Scientist: The target is a bacterial polyketide cyclase/dehydrase: MHHIESMIRIYAPCEKVWQVLTDFESYPNWNPFIKSISGELKLGRKLQVKILPPNEKEMSFSPTIIRTLAGREIRWSGKFLIKGLFDGEHYFELEQIDEHTTLFVQGEYFSGLLVGLMSGILEKTKMGFQHMNRALKKTCES

The starting antibody Fv is: VH: EVQLVESGGGLVQPGGSLRLSCAASGLTFKYDVMSWVRQAPGKGLEWVSVFVNPSNTKNADSVKGRFTISRDNSKNTLYLQMNSLRAEDTAVYYCARDDGIKPFAVWGQGTTVTVSS VL: DIQMTQSPSSLSASVGDRVTITCRASQSVLYSLNWYQQKPGKAPKLLIYAVSYLLSGVPSRFSGSGSGTDFTLTISSLQPEDFAIYYCQEDLDIETLGTFGPGTKVDIK

Predicted starting complex, target first:
């Protein structure tokens, strides 16, 4: 199992960060990594997600929401190939540090038989997280 | 109250090694970020290394491949293993910690490393 | 990499003077710009984070302003304890090493 995680300090209230993060329709306007995302933000529902990792082609997924806690967390799970070969669990977490500052964390757990062979895409995926983190920060602080 | 105490500095020959320690006391945050910052004599501050978690560390290009940051959570202690030391590594080395989210809110007193023949 | 510059590199001032120090980043750092004070033989001390937020216990004569690439630290009425070196620093991304400016020395006239 591999784990990648990234974080960024956003100088905005947690409510503002949550509003931007959950306004799925606006993702194409600001998010350089998650090019589109749609569906209901409810436990057990499937989302339609399109990502563009740096220097890669777009990839589409239909993950299932496995946890949502308003103002604090979104977590989803899905497979990239046949189940058990390359599976992922993605999360967004928000922690309000003070009235003007939010810590935004996103990460992913990768598992399955092929994870060791795909180390290059994992590194590019982490770069994608970091690009998204900066874009979210810019959007929230403007 | 959070306190940081550095140790392990000293005089060392070029090519030698030292291990710096930073003992931390006080509360530990979920996302506890600690760093080493150095200051050469009469010069400014340089952020040398950062420890976010065991899978997420970064070193400055000037020390990449020579310095390794690590943390022992059971002792609440940050380490900087310095190998292949050079004259330009001569500096006061500070341990610094984010106060939850505020960057470098807490600093240690510094420990001096002198690399000289 | 982000390069940071400060102006002036040094200045001499009298108690009661208004002091202004500028910091410039080679690219936008948004609001991720912090100010530190360092006295001789001491560790740096954080004064201001996120451009303009004073830490608890920092005197109100200190203020910060600016945006994007250009930032200013102001001391409205210089006091004897304010003679020090002042550094700006960007921390746009806490997982990458940020850059300190070269510092501005404030000396007694």
């Amino acid at each position: 199992m591999h784990h990648i995680e990234s974080m960024i300090r956003i100088y905005a209230p947690c409510e503002k960060v949550w509003q931007v993060l959950t306004d799925f329709e606006s993702y194409p306007n600001w998010n350089p990594f998650i090019k589109s995302i749609s569906g209901e933000l409810k436990l057990g529902r499937k989302l339609q997600v399109k990502i563009l990792p740096p220097n890669e082609k777009e990839m589409s997924f239909s993950p299932t929401i496995i946890r949502t806690l308003a103002g604090r967390e979104i977590r989803w799970s899905g497979k990239f190939l046949i189940k058990g070969l390359f599976d992922g669990e993605h999360y967004f977490e928000l922690e309000q540090i003070d009235e003007h500052t939010t810590l935004f964390v996103q990460g992913e757990y990768f598992s399955g038989l092929l994870v060791g062979l795909m180390s290059g895409i994992l590194e590019k995926t982490k770069m994608g997280f970091q690009h998204m983190n900066r874009a979210l920060k810019k959007t929230c602080e403007s | 109250e959070v306190q940081l105490v550095e140790s392990g500095g000293g005089l060392v020959q070029p090519g030698g090694s030292l291990r710096l320690s930073c003992a931390a006391s006080g509360l530990t945050f979920k996302y506890d970020v600690m760093s080493w910052v150095r200051q050469a004599p009469g010069k400014g501050l340089e952020w040398v290394s950062v420890f976010v978690n065991p899978s997420n560390t970064k070193n400055a290009d000037s020390v990449k491949g020579r310095f390794t940051i690590s943390r022992d959570n059971s002792k609440n202690t940050l380490y900087l293993q310095m190998n292949s030391l050079r004259a330009e590594d001569t500096a006061v080395y500070y341990c610094a910690r984010d106060d939850g989210i505020k960057p470098f809110a807490v600093w240690g007193q510094g420990t001096t490393v002198t690399v000289s023949s | 990499d982000i390069q940071m510059t400060q102006s002036p590199s040094s200045l001499s001032a009298s108690v009661g003077d208004r002091v202004t120090i500028t910091c410039r980043a080679s690219q936008s750092v948004l609001y991720s710009l912090n100010w530190y004070q360092q006295k001789p033989g001491k560790a740096p001390k954080l004064l201001i984070y996120a451009v303009s937020y004073l830490l608890s216990g920092v005197p109100s004569r200190f203020s910060g302003s600016g945006s994007g690439t250009d930032f200013t630290l102001t001391i409205s009425s210089l006091q004897p304890e304010d003679f020090a070196i002042y550094y700006c620093q960007e921390d746009l991304d806490i997982e990458t090493l940020g850059t300190f400016g070269p510092g501005t020395k404030v000396d007694i006239k």

Where does it sit?

Colleague: Across the target's strand from His3 to Arg9, the loop residue Tyr11, nearby strand residues Ile97, Asp98 and Leu103, and a helical face from Lys126 to Glu141. Antibody residues always carry VH or VL and are numbered sequentially along each chain; other residues are the target's. All structures and binding changes here are computed, not measured.

Scientist: In the first round, do VH Asp98 to Gln and VL Ala50 to Met make the association less stable?

Colleague: Yes, it is predicted to be far less stable, with no reliable placement of the antibody. VH Asp98 forms a salt bridge with Arg9, which neutral Gln cannot, and VL Ala50 rests against Tyr11, where Met may not fit. Either could be responsible, and neither stays.

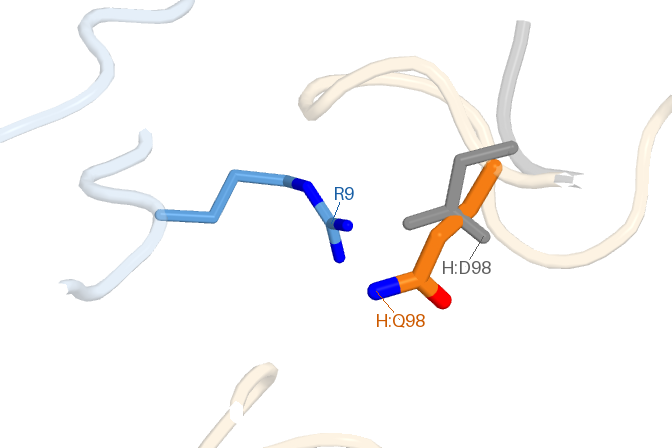
VH Asp98 to Gln near Arg9, overlaid on the earlier pose, with the old side chain gray, the new one orange and target residues blue. Here and below, any dashes link polar atoms that lie close in one sampled model; the description keeps to bonds found in a majority of the models.

Scientist: If we make VL Ser32 to Met and VL Tyr49 to Phe, do we lose affinity?

Colleague: Yes, predicted affinity falls steeply, and the pose is uncertain. Both mutations remove hydroxyls: VL Ser32 hydrogen-bonds to Lys137, while VL Tyr49 lies against Tyr11 and hydrogen-bonds to the target's Asp98. Losing those bonds may be the cost. We keep the starting design.

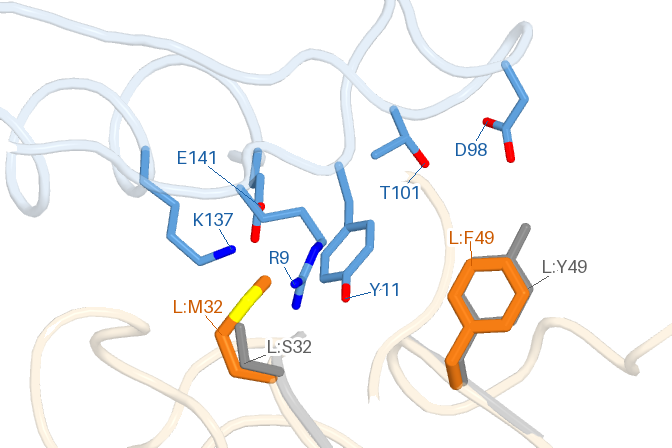
VL Ser32 to Met and VL Tyr49 to Phe, overlaid on the earlier pose near Tyr11, Lys137 and the target's Asp98.

Scientist: Do VH Tyr31 to Ile and VL Glu95 to Leu leave binding unchanged?

Colleague: Yes, modelled binding is about the same. VH Ile31 keeps contact with Met7 and Leu103 but loses Val105 and the hydrogen bond to Glu93. VL Leu95 gives up the hydrogen bond to Met7's backbone and only grazes the target, while VL Ile94 gains contact with Ile8. The lost contacts seem dispensable or compensated. Neither mutation is kept.

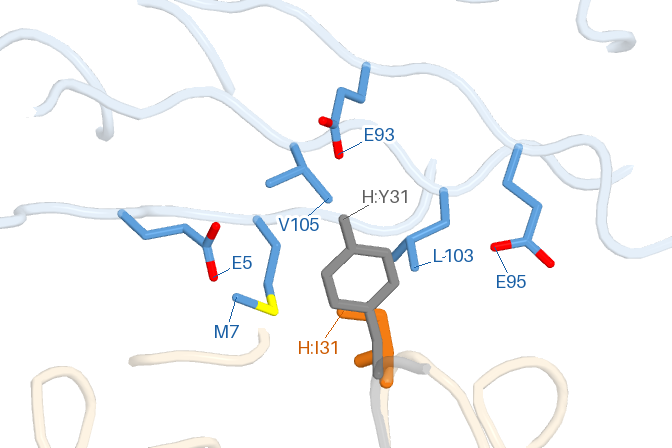
VH Tyr31 to Ile beside Met7, Glu93, Leu103 and Val105.

Scientist: Do VL Leu30 to Asn and VL Ser32 to Trp destabilize the association?

Colleague: Yes, severely in the prediction, which finds no dependable pose. VL Leu30 lies along Lys137 and Lys138, whose long carbon stems suit a hydrophobic neighbor. Asn probably covers them poorly, and Trp may crowd the space that VL Ser32 occupies. Both are dropped.

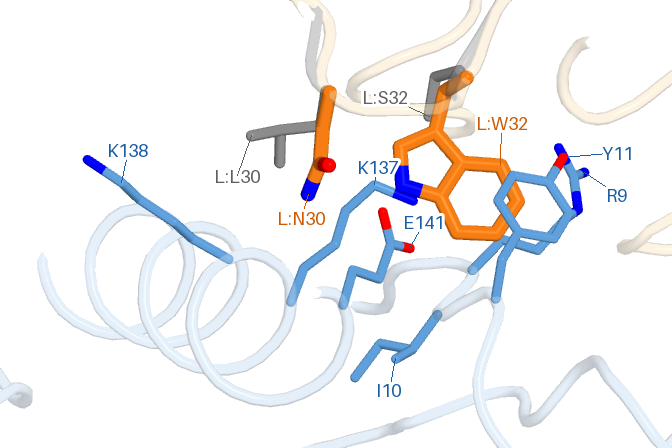
VL Leu30 to Asn and VL Ser32 to Trp, overlaid on the earlier pose near Tyr11, Lys137 and Lys138.

Scientist: With VH Lys30 to Tyr and VL Leu30 to Phe, do we lose affinity?

Colleague: Yes, predicted affinity falls. VH Tyr30 loses the salt bridge to Glu93, and neighboring VH Tyr31 lets go of Met7, Glu93 and Val105. VL Phe30 still meets both lysines, and new hydrogen bonds to Arg9 and Gln130 form elsewhere, apparently without making up the loss. The start remains the best design so far.

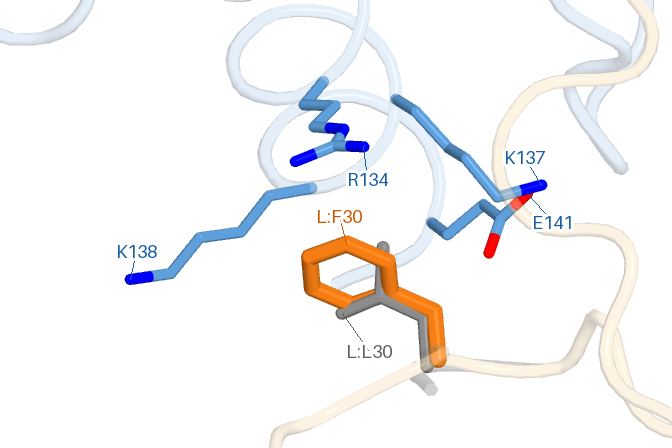
VL Leu30 to Phe beside Lys137 and Lys138.

Scientist: Do VL Leu30 to Ala and VL Ser32 to Val leave binding unchanged?

Colleague: No, computed binding goes down. VL Ala30 hardly reaches Lys138, and VL Val32 touches Lys137 but cannot hydrogen-bond through its side chain. VL Leu92 also loses Lys137. A looser hold on the helix probably outweighs new VH contacts with Tyr11, Ile97 and the target's Asp98. Neither mutation stays.

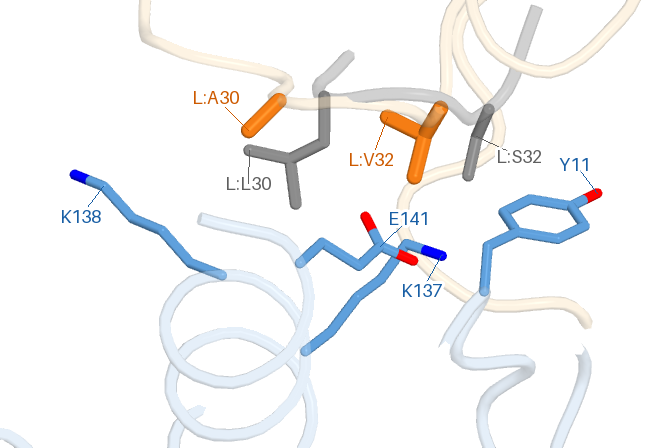
VL Leu30 to Ala and VL Ser32 to Val near Lys137 and Lys138.

Scientist: Do VH Pro103 to Gln and VL Leu30 to Phe make the association less stable?

Colleague: Yes, predicted stability drops, and we discard both. VH Pro103 only brushes Arg9 and Tyr11 beforehand, and the variant's pose is too uncertain for contacts to explain the result. VL Phe30 appears in both this setback and an earlier one, but never alone.

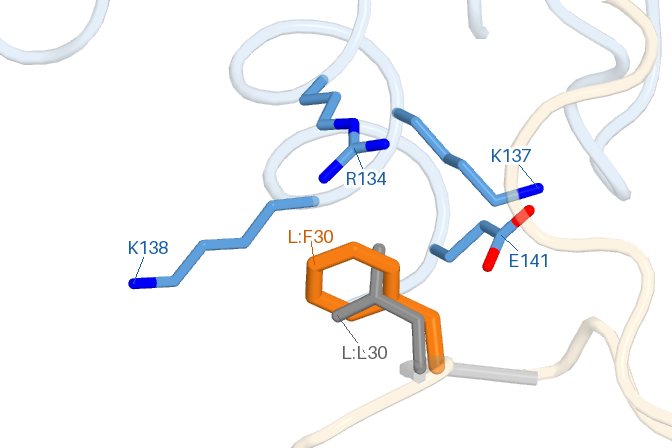
VL Leu30 to Phe with Arg134, Lys137, Lys138 and Glu141.

Scientist: If we make VH Pro103 to Tyr and VL Tyr31 to Arg, do we lose affinity?

Colleague: No, we gain a great deal of predicted affinity, and this becomes the best design so far. VH Tyr103 settles against Arg9, and VH Ile101 gains contact with the target's Asp98. VL Arg31, like the Tyr it replaces, only skims Tyr11 and Glu141. Its positive charge may suit Glu141, but no salt bridge appears, and the credit cannot be divided.

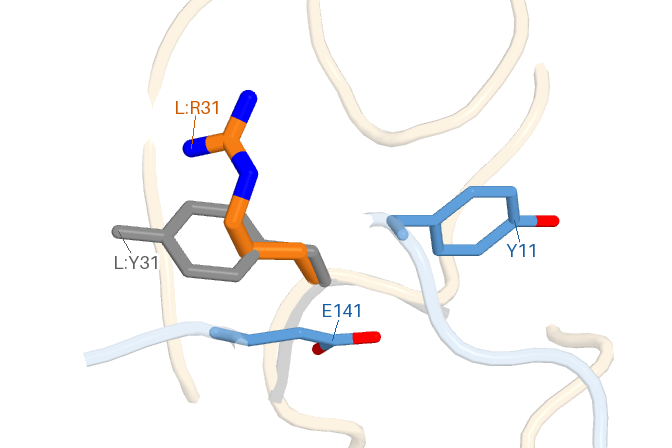
VL Tyr31 to Arg near Tyr11 and Glu141.

Scientist: On that design, do VH Gly100 to Leu and VL Glu95 to Asp leave binding unchanged?

Colleague: No, predicted binding goes up, and both carry forward. VH Leu100 adds only light contact with Arg9 and Leu103. The shorter VL Asp95 keeps Ser6 and the hydrogen bond to Met7's backbone. CDR-H2 now engages the strand: VH Asn53 and VH Asn56 hydrogen-bond to Glu5, and VH Ser55 meets His3. This suggests a favorable shift in seating, although VL Tyr49 loses its contacts and VH Ile101 leaves the target's Asp98.

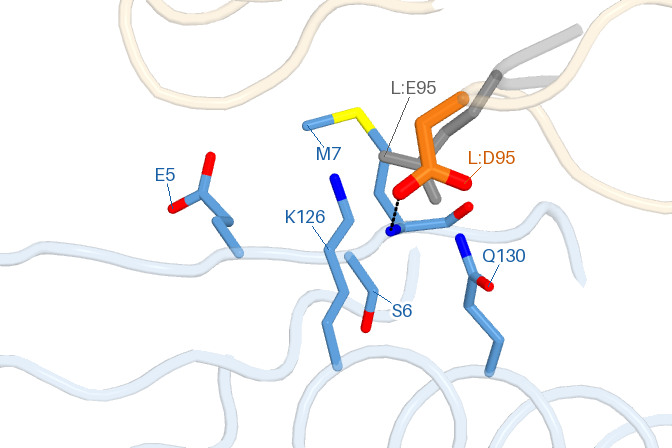
VL Glu95 to Asp near Glu5, Ser6 and Met7.

Scientist: Do VL Leu30 to Tyr and VL Thr96 to Ile make the association less stable?

Colleague: Yes, far less stable in the prediction, so neither stays. VL Tyr30 still lies along Lys137 and Lys138, and VL Ile96 meets Gln130 more closely than Thr does. The contacts don't explain the loss.

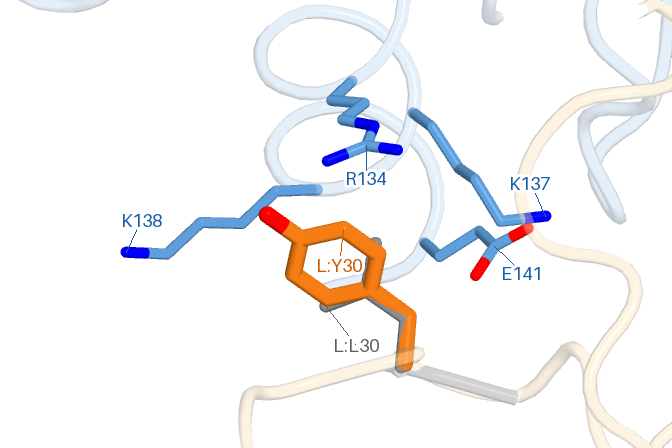
VL Leu30 to Tyr beside Lys137 and Lys138.

Scientist: With VH Lys102 to His and VH Tyr103 back to Pro, do we lose affinity?

Colleague: No, predicted affinity rises, making this the best design so far. VH Tyr103 by now touches Arg9 and hydrogen-bonds to Tyr11, whereas Pro just grazes Arg9. VH Tyr31 also loses Met7 and Leu103, but the backbone of VH Leu100 gains a hydrogen bond to Arg9. Neither Lys nor His at VH 102 holds the target, so loop shape or reduced positive charge may matter. The ring at VH 103 is evidently not required.

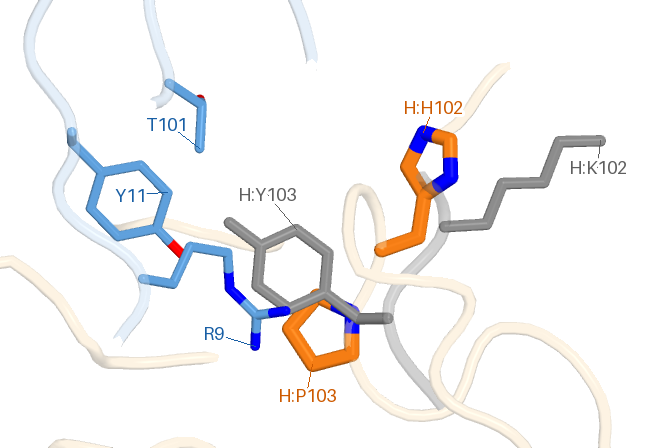
VH Lys102 to His and VH Tyr103 to Pro near Arg9 and Tyr11.

Scientist: Do VH Asn53 to Lys and VL Ile94 to Val leave binding unchanged?

Colleague: Yes, essentially unchanged in the model, and neither is adopted. VH Lys53 trades a hydrogen bond to Glu5 for a salt bridge, perhaps worth little extra if exposed to water. VL Val94 keeps the contacts with Met7, Ile8 and Arg9, including a backbone-to-backbone hydrogen bond with Met7.

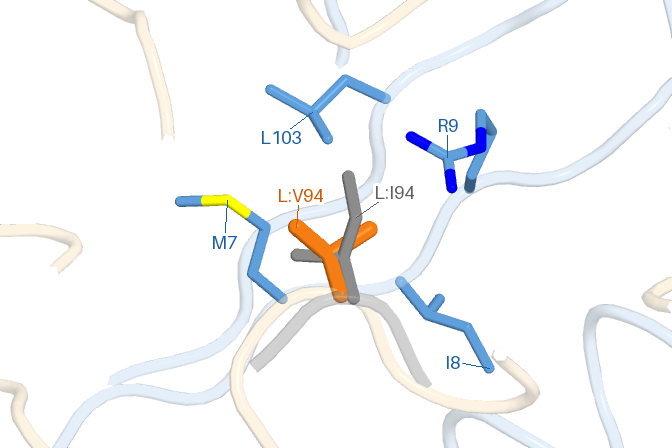
VL Ile94 to Val against Met7, Ile8 and Arg9.

Scientist: Do VH Leu100 back to Gly and VL Ile94 to Val destabilize the association?

Colleague: No, predicted stability is about the same. VH Gly100 loses Leu103 but keeps the backbone hydrogen bond to Arg9, so the side chain seems optional. VL Val94 again preserves its contacts. VH Lys30 gains a salt bridge to the target's Glu95, while VH Asn56 loses its bond to Lys126. The best design so far stands.

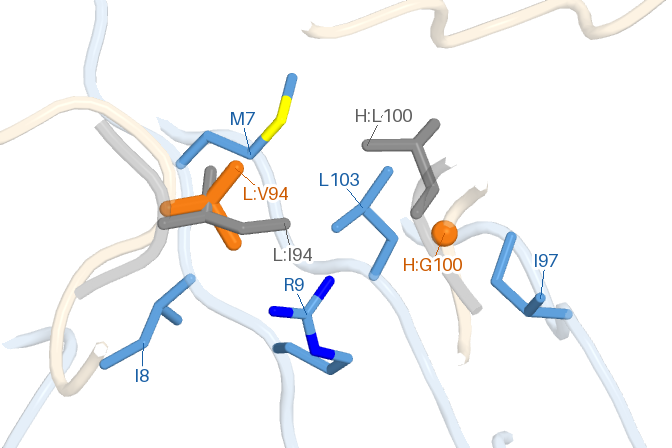
VH Leu100 to Gly and VL Ile94 to Val near Met7, Arg9 and Leu103.

Scientist: If we make VL Ser32 to Asn and VL Asp93 to His, do we lose affinity?

Colleague: Yes, predicted affinity falls sharply, and both are dropped. VL Asn32 still hydrogen-bonds to Lys137, but VL His93 abandons the salt bridge with Arg134 and touches Gln130 instead. VL Ile94 also loses its backbone bond to Met7. A disturbed CDR-L3 is a plausible cause, though Asn's extra bulk may contribute.

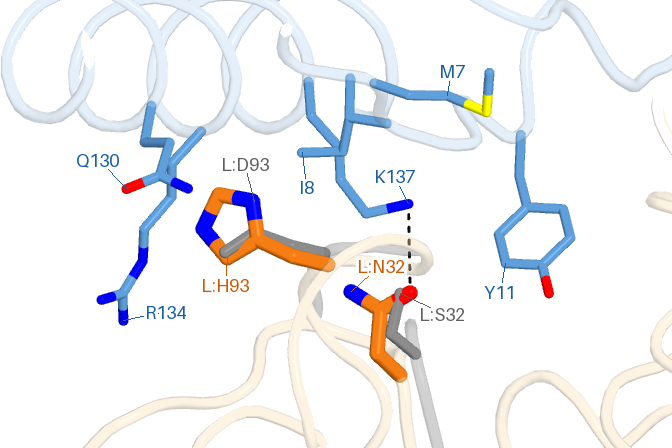
VL Ser32 to Asn and VL Asp93 to His near Gln130, Arg134 and Lys137.

Scientist: Do VH Pro103 to Phe and VL Ser32 to Trp leave binding unchanged?

Colleague: No, modelled binding goes far down, so neither stays. VH Phe103 meets Arg9 and Tyr11, and VL Trp32 reaches Tyr11, Lys137 and Glu141, moving its hydrogen bond from Lys137 to Glu141. But VL Asp91 loses its salt bridge to Arg9, VL Ala50 loses Tyr11, and VL Leu30 loses Lys137. The rings may displace contacts worth more than their own.

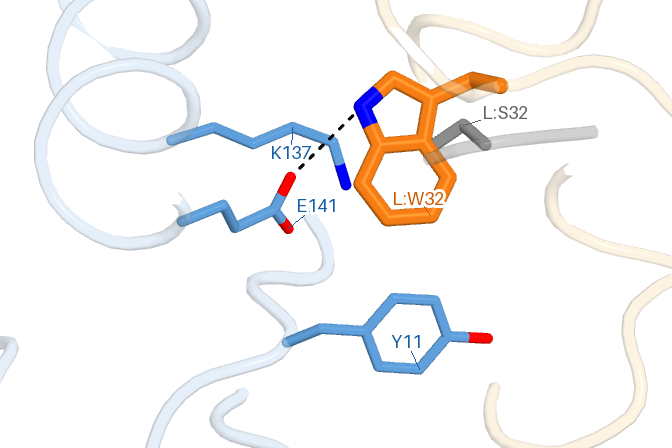
VL Ser32 to Trp among Tyr11, Lys137 and Glu141.

Scientist: Which design is best overall?

Colleague: The one from round eleven, predicted to bind far better than the start, with a confidently modelled interface. It carries VH Gly100 to Leu, VH Lys102 to His, VL Tyr31 to Arg and VL Glu95 to Asp: VH: EVQLVESGGGLVQPGGSLRLSCAASGLTFKYDVMSWVRQAPGKGLEWVSVFVNPSNTKNADSVKGRFTISRDNSKNTLYLQMNSLRAEDTAVYYCARDDLIHPFAVWGQGTTVTVSS VL: DIQMTQSPSSLSASVGDRVTITCRASQSVLRSLNWYQQKPGKAPKLLIYAVSYLLSGVPSRFSGSGSGTDFTLTISSLQPEDFAIYYCQEDLDIDTLGTFGPGTKVDIK

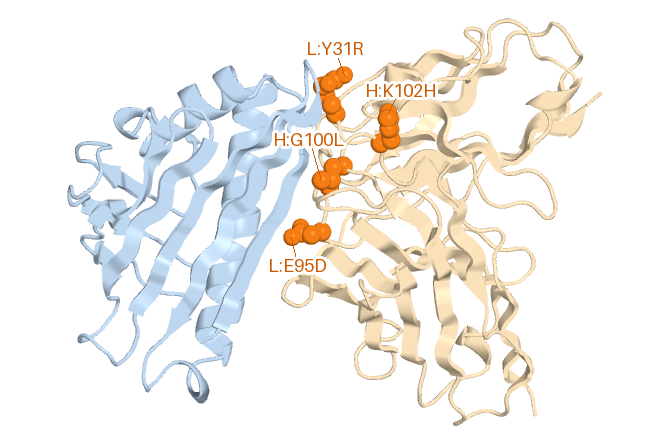
The final complex, with the target pale blue, the antibody pale orange and side chains that differ from the start as orange spheres.

Scientist: What does this target want from a binder?

Colleague: The predictions favor acids facing its arginines: VH Asp98 and VL Asp91 at Arg9, and VL Asp93 at Arg134. Along the strand, they favor backbone hydrogen bonds from VH 100 and VL 94, Ile or Val at VL 94, and polar CDR-H2 residues near His3 and Glu5. At Lys137 and Lys138 they favor VL Leu30 and a small hydrogen-bonding VL Ser32; every variant replacing either fares worse. VL Arg31, VL Asp95 and VH His102 each arrive with a gain, but all mutations come in pairs, so individual roles remain inferences. Avoid neutralizing the acids that face those arginines, adding bulk at VL 32, or putting rings at VL 30, even where they make contact.